Side-chain changes in a minibinder for a DUF429 protein

The starting design is a 65-residue helical minibinder that lays its second helix across a DUF429 domain-containing protein from Thermoprotei. Nothing here was measured: structures and outcomes alike come from prediction.

Target: MIFCGLDLAVKKEDVLVKIIDVNLYHKIIKIFECKDLIKLVNEIMDCDVLAIDSPFSLSIGYRSVDKEMIKEGFRVFPPNFIKDLVKKNLNLLDLLKEKGFKGSIVETHPRSSEKASKIDREMIMRVINHPLSRDEADAFLCALTAIAFKKRISKMFKAEDGEIHILSDQAFSLLNQFVNKKIIIERFRC

Starting design: MDLEAMSTEELWELLAQYGMVGRFSEEDLEELAREVDRSPSDDNPDGATILEIARILLRRAREAQ

Here is the predicted structure of the unmutated complex.
């Protein structure tokens, strides 16, 4: 299975992380820095689960799903604060549907995942023995959330206007699965 | 208009008009600034205003320490 995390941005490269279980002893982590949306879409097509750090709908003010997160002490911001990012995400989602993407797609929030799971960038870099930028660490947290979603151990927030998954305190066990394995890091531009 | 001339309370009220609920800690304001900066836009003047308000509030909170 291929678990994917996506950190979108408007005027800099998008970051896609793929976590691939090759066998019991080897994991491949592919890190993509993409300027081209069509090439990004093409790279996503083999993902079994994709977790994206961006709202899936526009809203002036908080969505109902955002309010569910706020009730539990998580800090999220209204989608209209990042309007062009949301529009880019909606375009991405439309392109994936048009190309027949068959995997699961979930909205996530890596900052909230970091707080809930206590998995941060420094911990990730230590476990995979490789440096990551802040954006790459965010995409990696999204990819971990894709795994947590598939294993049904993600923390879910749901309302009439959306569904958001983040890592929970159960997610620390996912990071331990990288310990004592051969981890191959591959970097690409698209 | 002149955001620096507005009181801290007026700046919080302006953020509430943009749909923000409650007050943010310094850490929350830093995350707000980072999040808005992911979506710089010629078509989102509200984003630029929100970013400037966050920066002013951060500076004022740090000066009060």
């Amino acid at each position: 299975m291929i678990f994917c995390g996506l950190d979108l941005a408007v005027k800099k490269e998008d970051v896609l992380v793929k976590i691939i279980d090759v066998n019991l002893y080897h994991k491949i982590i592919k890190i993509f820095e993409c300027k081209d949306l069509i090439k990004l879409v093409n790279e996503i097509m083999d993902c079994d689960v994709l977790a994206i750090d961006s709202p899936f709908s526009l809203s002036i003010g908080y969505r109902s799903v955002d309010k569910e997160m706020i009730k539990e002490g998580f800090r999220v911001f209204p989608p209209n604060f990042i309007k062009d990012l949301v529009k880019k995400n909606l375009n991405l989602l439309d392109l994936l549907k048009e190309k027949g993407f068959k995997g699961s797609i979930v909205e996530t929030h890596p900052r909230s995942s970091e707080k809930a799971s206590k998995i941060d960038r420094e911990m990730i870099m230590r476990v995979i023995n490789h440096p990551l930028s802040r954006d790459e660490a965010d995409a990696f947290l999204c990819a971990l959330t894709a795994i947590a979603f598939k294993k049904r151990i993600s923390k879910m927030f749901k309302a009439e206007d959306g569904e958001i998954h983040i890592l929970s305190d159960q997610a620390f066990s996912l990071l331990n699965q990288f310990v004592n394995k051969k981890i191959i890091i591959e970097r690409f531009r698209c | 208009m002149d955001l620096e001339a507005m009181s801290t309370e007026e700046l919080w009220e302006l953020l509430a008009q943009y749909g923000m609920v409650g007050r943010f800690s310094e850490e929350d304001l830093e995350e707000l600034a980072r999040e808005v900066d992911r979506s710089p836009s010629d078509d989102n003047p509200d984003g630029a205003t929100i970013l400037e308000i966050a920066r002013i509030l951060l500076r004022r909170a740090r000066e009060a320490q």

The binder's Tyr18, Met20, Leu32, Val36 and Ile50 gather around target Phe81, while its Phe24 and Leu32 cover target Phe77. Along the second helix, Asp28, Glu31, Arg34 and Arg38 meet charged target residues, and the following loop runs past target Lys11 and Asp84. Each variant is compared with the working design, the best so far, which at first is the starting design.

The first variant changes aspartate 28 to glutamate, glutamate 35 to glutamine and arginine 38 to glutamate. Asp28 pairs with target Arg75, Glu35 lies against target Phe77 and Ile82, and Arg38 forms salt bridges with target Asp7 and Asp53. The variant comes out behind in the prediction, with no reliable placement on the target. A negative charge facing those aspartates is a plausible cause, though the changes cannot be separated.

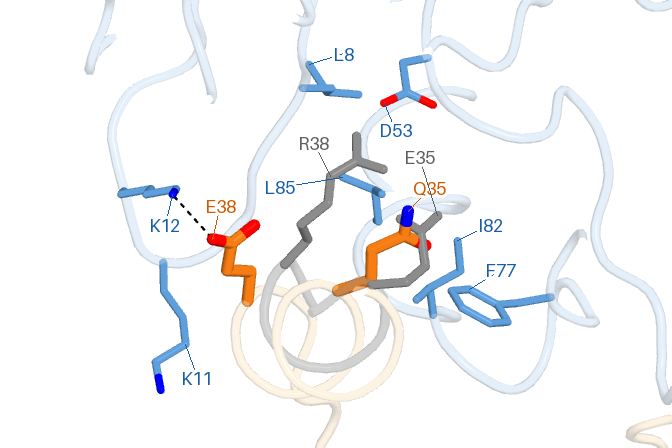
Arginine 38 to glutamate and glutamate 35 to glutamine near target Asp53, Phe77 and Ile82, with old side chains gray, new ones orange and target residues blue. Here and below, any dashes link polar atoms that lie close in one sampled model; the text follows the consensus of the predictions, so the two can differ.

Next, aspartate 28 goes to leucine, glutamate 31 to glutamine and arginine 38 to serine. The old residues pair with target Arg75, Arg134 and the two aspartates, respectively. Predicted binding is reduced, and the binder's position becomes uncertain. All the replacements are neutral, so the lost salt bridges may be responsible.

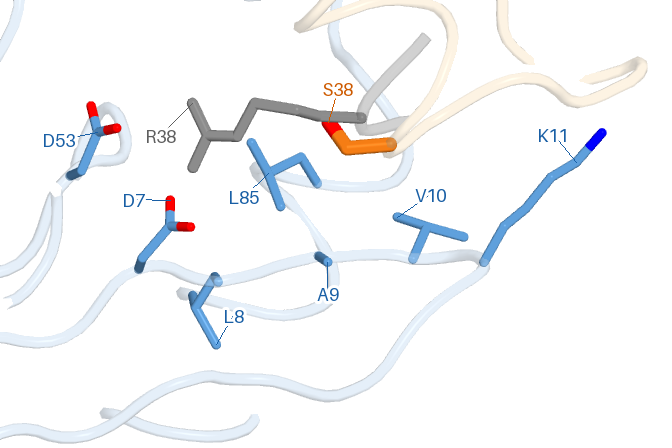
Arginine 38 to serine, with target Asp7, Leu8 and Asp53.

Another variant changes glutamate 31 to arginine, arginine 38 to aspartate and aspartate 42 to glutamine. Glu31 sits by target Arg111 and Arg134, Arg38 by the aspartates, and Asp42 just grazes target Lys11. It comes out behind in the prediction and has no dependable binding mode. Both charge reversals would set like charges together, probably causing repulsion.

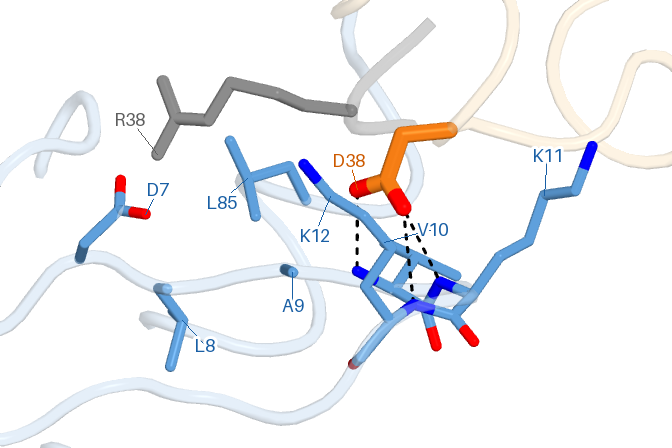
Arginine 38 to aspartate, with target Asp7, Lys11 and Lys12.

Tyrosine 18 to arginine is tested alone. At the first helix's end, Tyr18 rests against target Phe81 and hydrogen-bonds through its backbone to target Asn80. Predicted binding is essentially unchanged, and the change is not kept. Arg18 loses the Phe81 contact but retains the backbone bond, which needs no particular side chain.

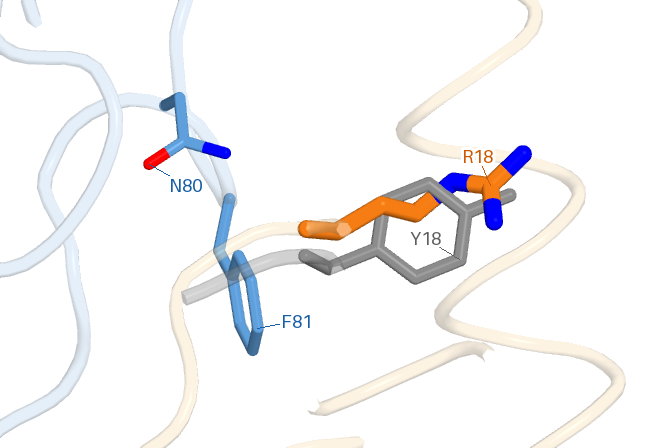
Tyrosine 18 to arginine, with target Asn80 and Phe81.

Arginine 23 to asparagine is paired with leucine 32 to glutamine. The loop residue Arg23 makes a backbone hydrogen bond to target Arg75, and Leu32 touches both target Phe77 and Phe81. The pair comes out behind in the prediction, without a trustworthy arrangement of the chains. A polar amide probably suits these aromatic rings less well than leucine does.

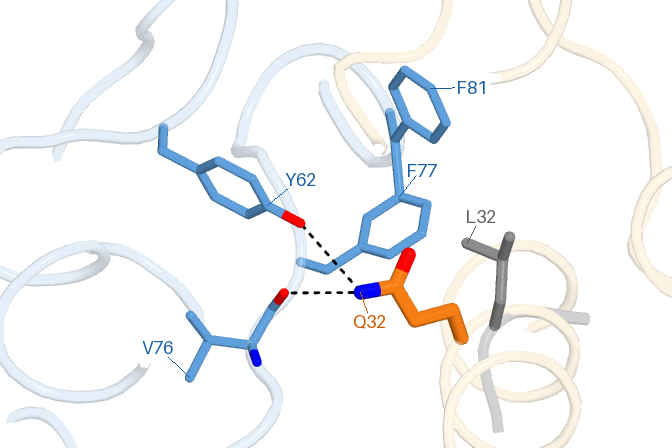
Leucine 32 to glutamine, with target Phe77 and Phe81.

Glycine 19 to alanine, valine 36 to alanine and arginine 38 to glutamine come together. Gly19 lies at the fringe near target Tyr62, Val36 touches target Phe81, and Arg38 holds the aspartates. Predicted binding is reduced, and no clear complex emerges. Less nonpolar bulk at 36 and the missing charge at 38 could each contribute.

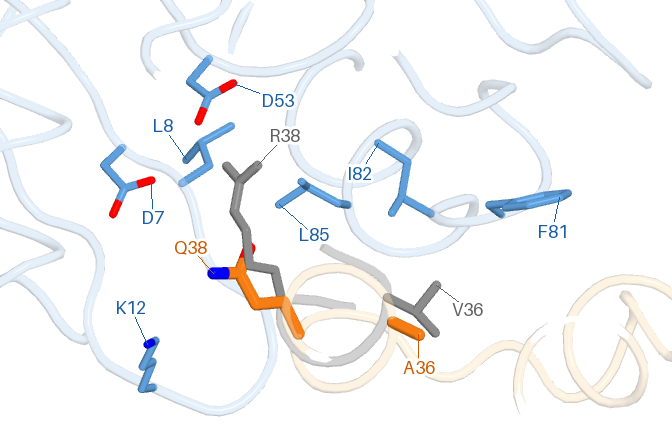
Arginine 38 to glutamine and valine 36 to alanine, with target Asp7, Asp53 and Phe81.

Arginine 38 to histidine is then made alone. Besides its salt bridges, Arg38 hydrogen-bonds to the backbone of target Leu8 and Asp53. The variant comes out behind in the prediction, its placement unresolved. This isolates position 38 and suggests that a short, mostly neutral ring cannot replace a long, positive side chain here.

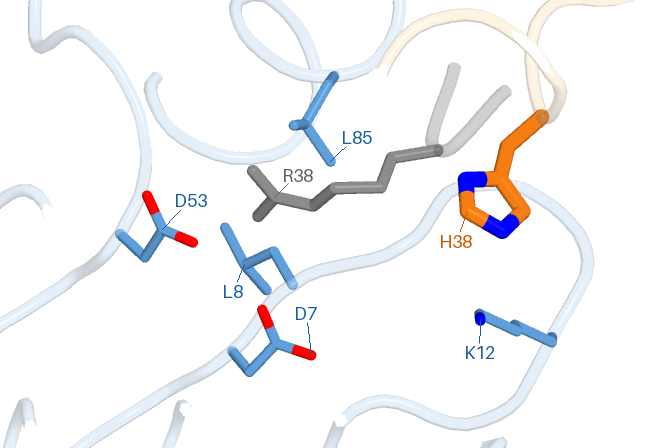
Arginine 38 to histidine, laid onto the earlier design's pose, with target Asp7, Leu8 and Asp53.

The next variant changes glutamate 31 to aspartate, arginine 34 to histidine and proline 40 to arginine. Glu31 pairs with target Arg134. Arg34 pairs with target Asp135 and Asp138 but lies close to target Arg111 and Arg134, and Pro40 touches target Lys11. Predicted binding is greatly improved, and this becomes the working design. Asp31 forms salt bridges with both arginines, while His34 rests against Arg134 and hydrogen-bonds to Asp135. Relief of crowded positive charge may explain the gain, although Arg40 adds a like charge near Lys11 and no change is isolated. The binder's Arg38 also lets go of target Asp53.

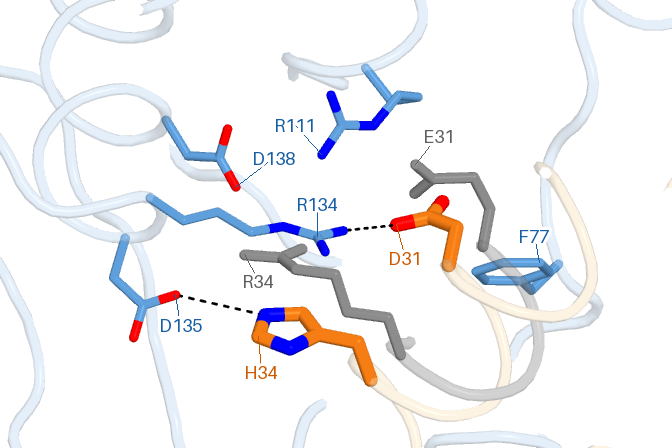
Glutamate 31 to aspartate and arginine 34 to histidine, with target Arg111, Arg134 and Asp135.

On this background, histidine 34 goes to tyrosine, arginine 38 to glutamine and asparagine 44 to serine. His34 bonds to target Asp135, Arg38 now pairs with target Asp7 and Asp135, and Asn44 hydrogen-bonds to target Asp84. The variant comes out behind in the prediction. Tyr34 keeps the Asp135 bond, and both it and Gln38 bond to target Lys12. These additions apparently fail to offset the lost salt bridges at 38 and Ser44's faint contact with Asp84.

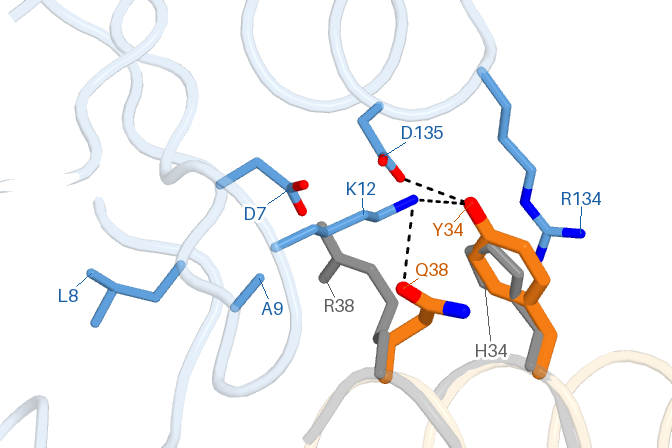
Arginine 38 to glutamine and histidine 34 to tyrosine, with target Asp7, Lys12 and Asp135.

Phenylalanine 24 to tyrosine, arginine 40 to leucine and aspartate 42 to leucine all fall in loops. Phe24 lies against target Arg75 and Phe77, Arg40 is near target Lys11, and Asp42 pairs with that lysine. Predicted binding is sharply reduced. Tyr24 keeps the same neighbors, but neither leucine finds a firm contact, and the binder's Ser39 and Ser41 lose backbone bonds to target Leu85 and Asp84. The loop may need polar residues, though the added hydroxyl at 24 could also be costly.

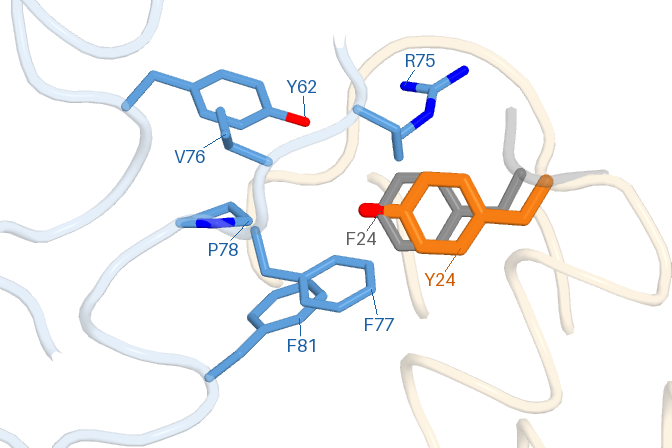
Phenylalanine 24 to tyrosine, with target Arg75, Phe77 and Phe81.

Tyrosine 18 to phenylalanine is combined with valine 21 to serine and isoleucine 50 to threonine. Tyr18 and the third helix's Ile50 touch target Phe81, and Val21 touches target Tyr62. This variant comes out far behind in the prediction. Phe18 and Thr50 still reach Phe81, but Ser21 trades Tyr62 for a backbone bond to target Arg75, and the binder's His34 and Arg38 lose their bonds to target Asp135. Reduced nonpolar cover of the target's rings is one possible reason.

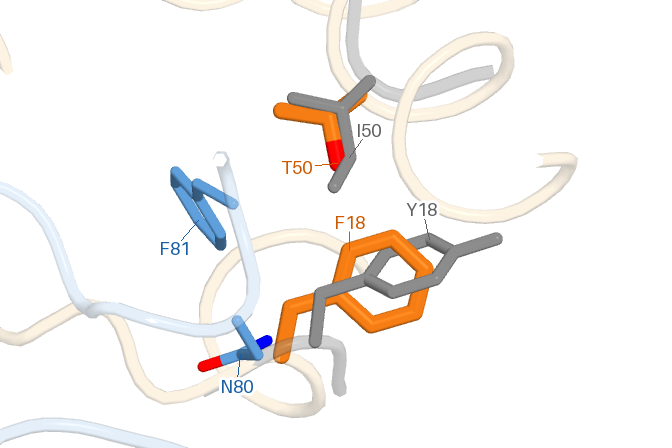
Tyrosine 18 to phenylalanine and isoleucine 50 to threonine, with target Asn80 and Phe81.

Tyrosine 18 to arginine returns, now on the current working design, where Tyr18 still contacts target Asn80 and Phe81. Predicted binding is improved, and the change is carried forward. Arg18 keeps both contacts, so they do not explain the gain. A change that was neutral earlier can evidently depend on the surrounding sequence.

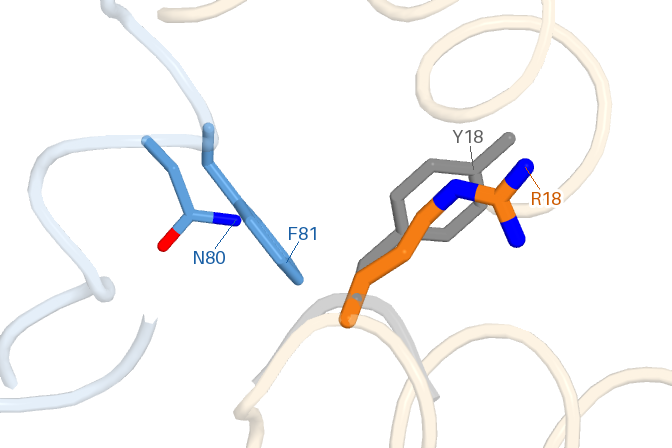
Tyrosine 18 to arginine, with target Asn80 and Phe81 alongside.

Aspartate 28 to asparagine removes the charge from a residue paired with target Arg75 while preserving its size. The variant falls far behind in the prediction. Asn28 still touches Arg75 but forms no salt bridge, and the binder's Arg38 shifts from target Asp135 to Asp53. The likely cost is giving up a charge pair with no new contact at 28 to replace it.

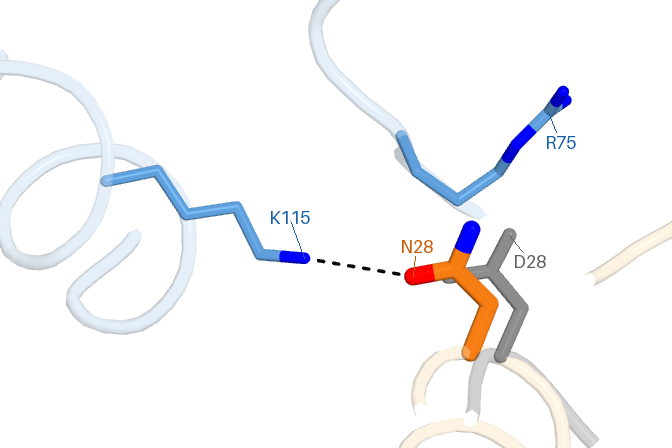
Aspartate 28 to asparagine, with target Arg75 and Lys115.

Another variant changes glutamate 35 to leucine, arginine 38 to lysine and aspartate 46 to glutamate. Glu35 touches target Phe77 but lies near target Asp53 and Asp138, Arg38 pairs with target Asp7 and Asp135, and Asp46 only brushes target Lys83. It comes out ahead in the prediction and becomes the working design. Leu35 fits against Phe77 and target Ile82, Lys38 preserves both salt bridges, and Glu46 makes no lasting contact. Replacing a repelled acid with a nonpolar side chain is a reasonable explanation, though it is not tested separately.

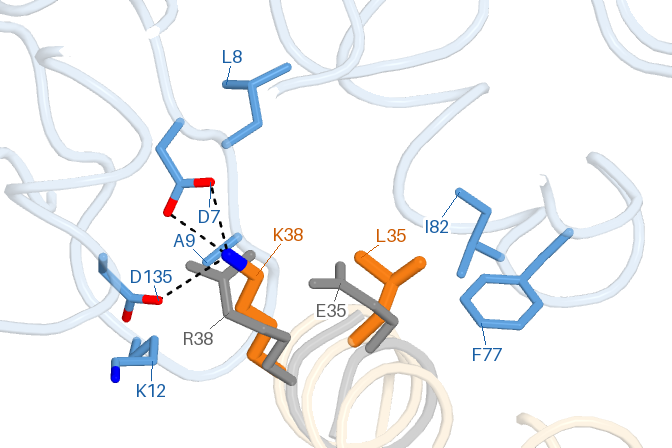
Arginine 38 to lysine and glutamate 35 to leucine, with target Asp7, Phe77, Ile82 and Asp135.

Aspartate 28 to proline is tried with leucine 32 to valine. Asp28 now pairs with target Arg75 and Lys115, and Leu32 spans target Phe77 and Phe81. Predicted binding is greatly reduced, with no settled position for the binder. Proline removes the salt bridges and may distort the helix, while the shorter valine may not reach both rings.

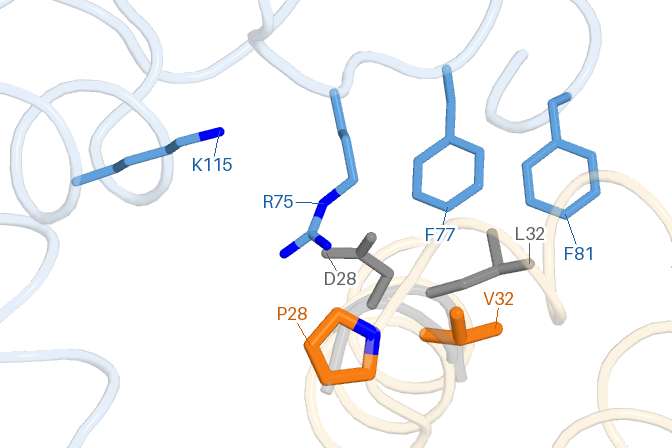
Aspartate 28 to proline and leucine 32 to valine, with target Arg75, Phe77 and Phe81.

Methionine 20 to alanine accompanies aspartate 28 to lysine. The loop residue Met20 touches target Phe81, and Asp28 pairs with target Arg75 and Lys115. The variant comes out ahead in the prediction, and both changes are kept. Ala20 makes only light contact. Lys28 lies along Arg75 and target Phe77 and hydrogen-bonds to target Tyr62 and the backbone of target Val76, while the binder's Glu27 takes up a salt bridge with Arg75. Unlike asparagine, lysine brings new contacts that may repay the lost acid, though Ala20 could share the credit.

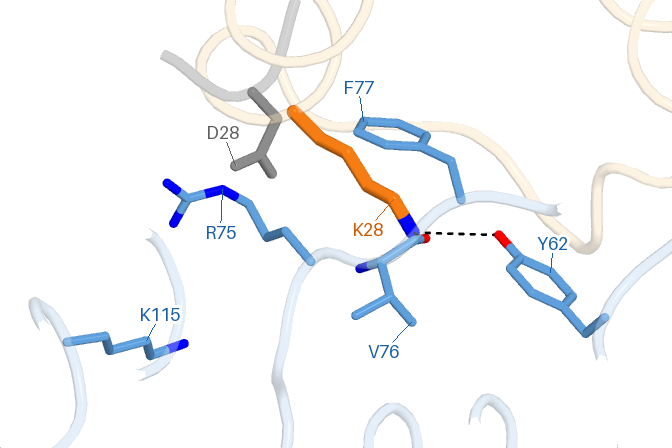
Aspartate 28 to lysine, with target Tyr62, Arg75, Val76 and Phe77.

This is the best design overall, far ahead of the start in the prediction and with a confidently modelled interface. Its changed residues are Arg18, Ala20, Lys28, Asp31, His34, Leu35, Lys38, Arg40 and Glu46.

Final design: MDLEAMSTEELWELLAQRGAVGRFSEEKLEDLAHLVDKSRSDDNPEGATILEIARILLRRAREAQ

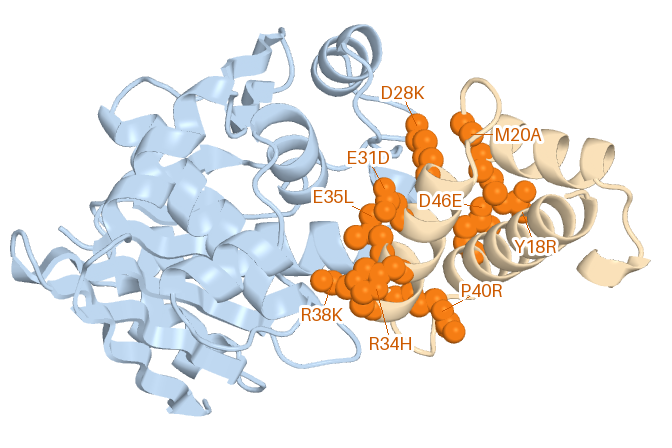
The whole final complex, with the target pale blue, the binder pale orange and side chains that differ from the start as orange spheres.

Against this target, the predictions favor nonpolar cover for Phe77, Phe81 and Ile82, supplied by the binder's Leu15, Phe24, Leu32, Leu35 and Ile50, with Val21 against target Tyr62. They favor a long, positive side chain at binder position 38, reaching target Asp7 and Asp135. Target Arg75 is best met by an acid, whether Asp28 or, when Lys28 makes its own hydrogen bonds, Glu27 and Asp31. Histidine suits position 34 beside target Arg134, arginine suits 18 in the later background, and polar Ser41, Asp42 and Asn44 serve target Asp84 and Lys11.

The predictions argue most directly against histidine at 38 and asparagine at 28. With less certainty, because the changes came in groups, they disfavor other neutral or acidic residues at 38, proline at 28, smaller or more polar residues at 21, 32, 36 and 50, and leucines in the loop at 40 and 42.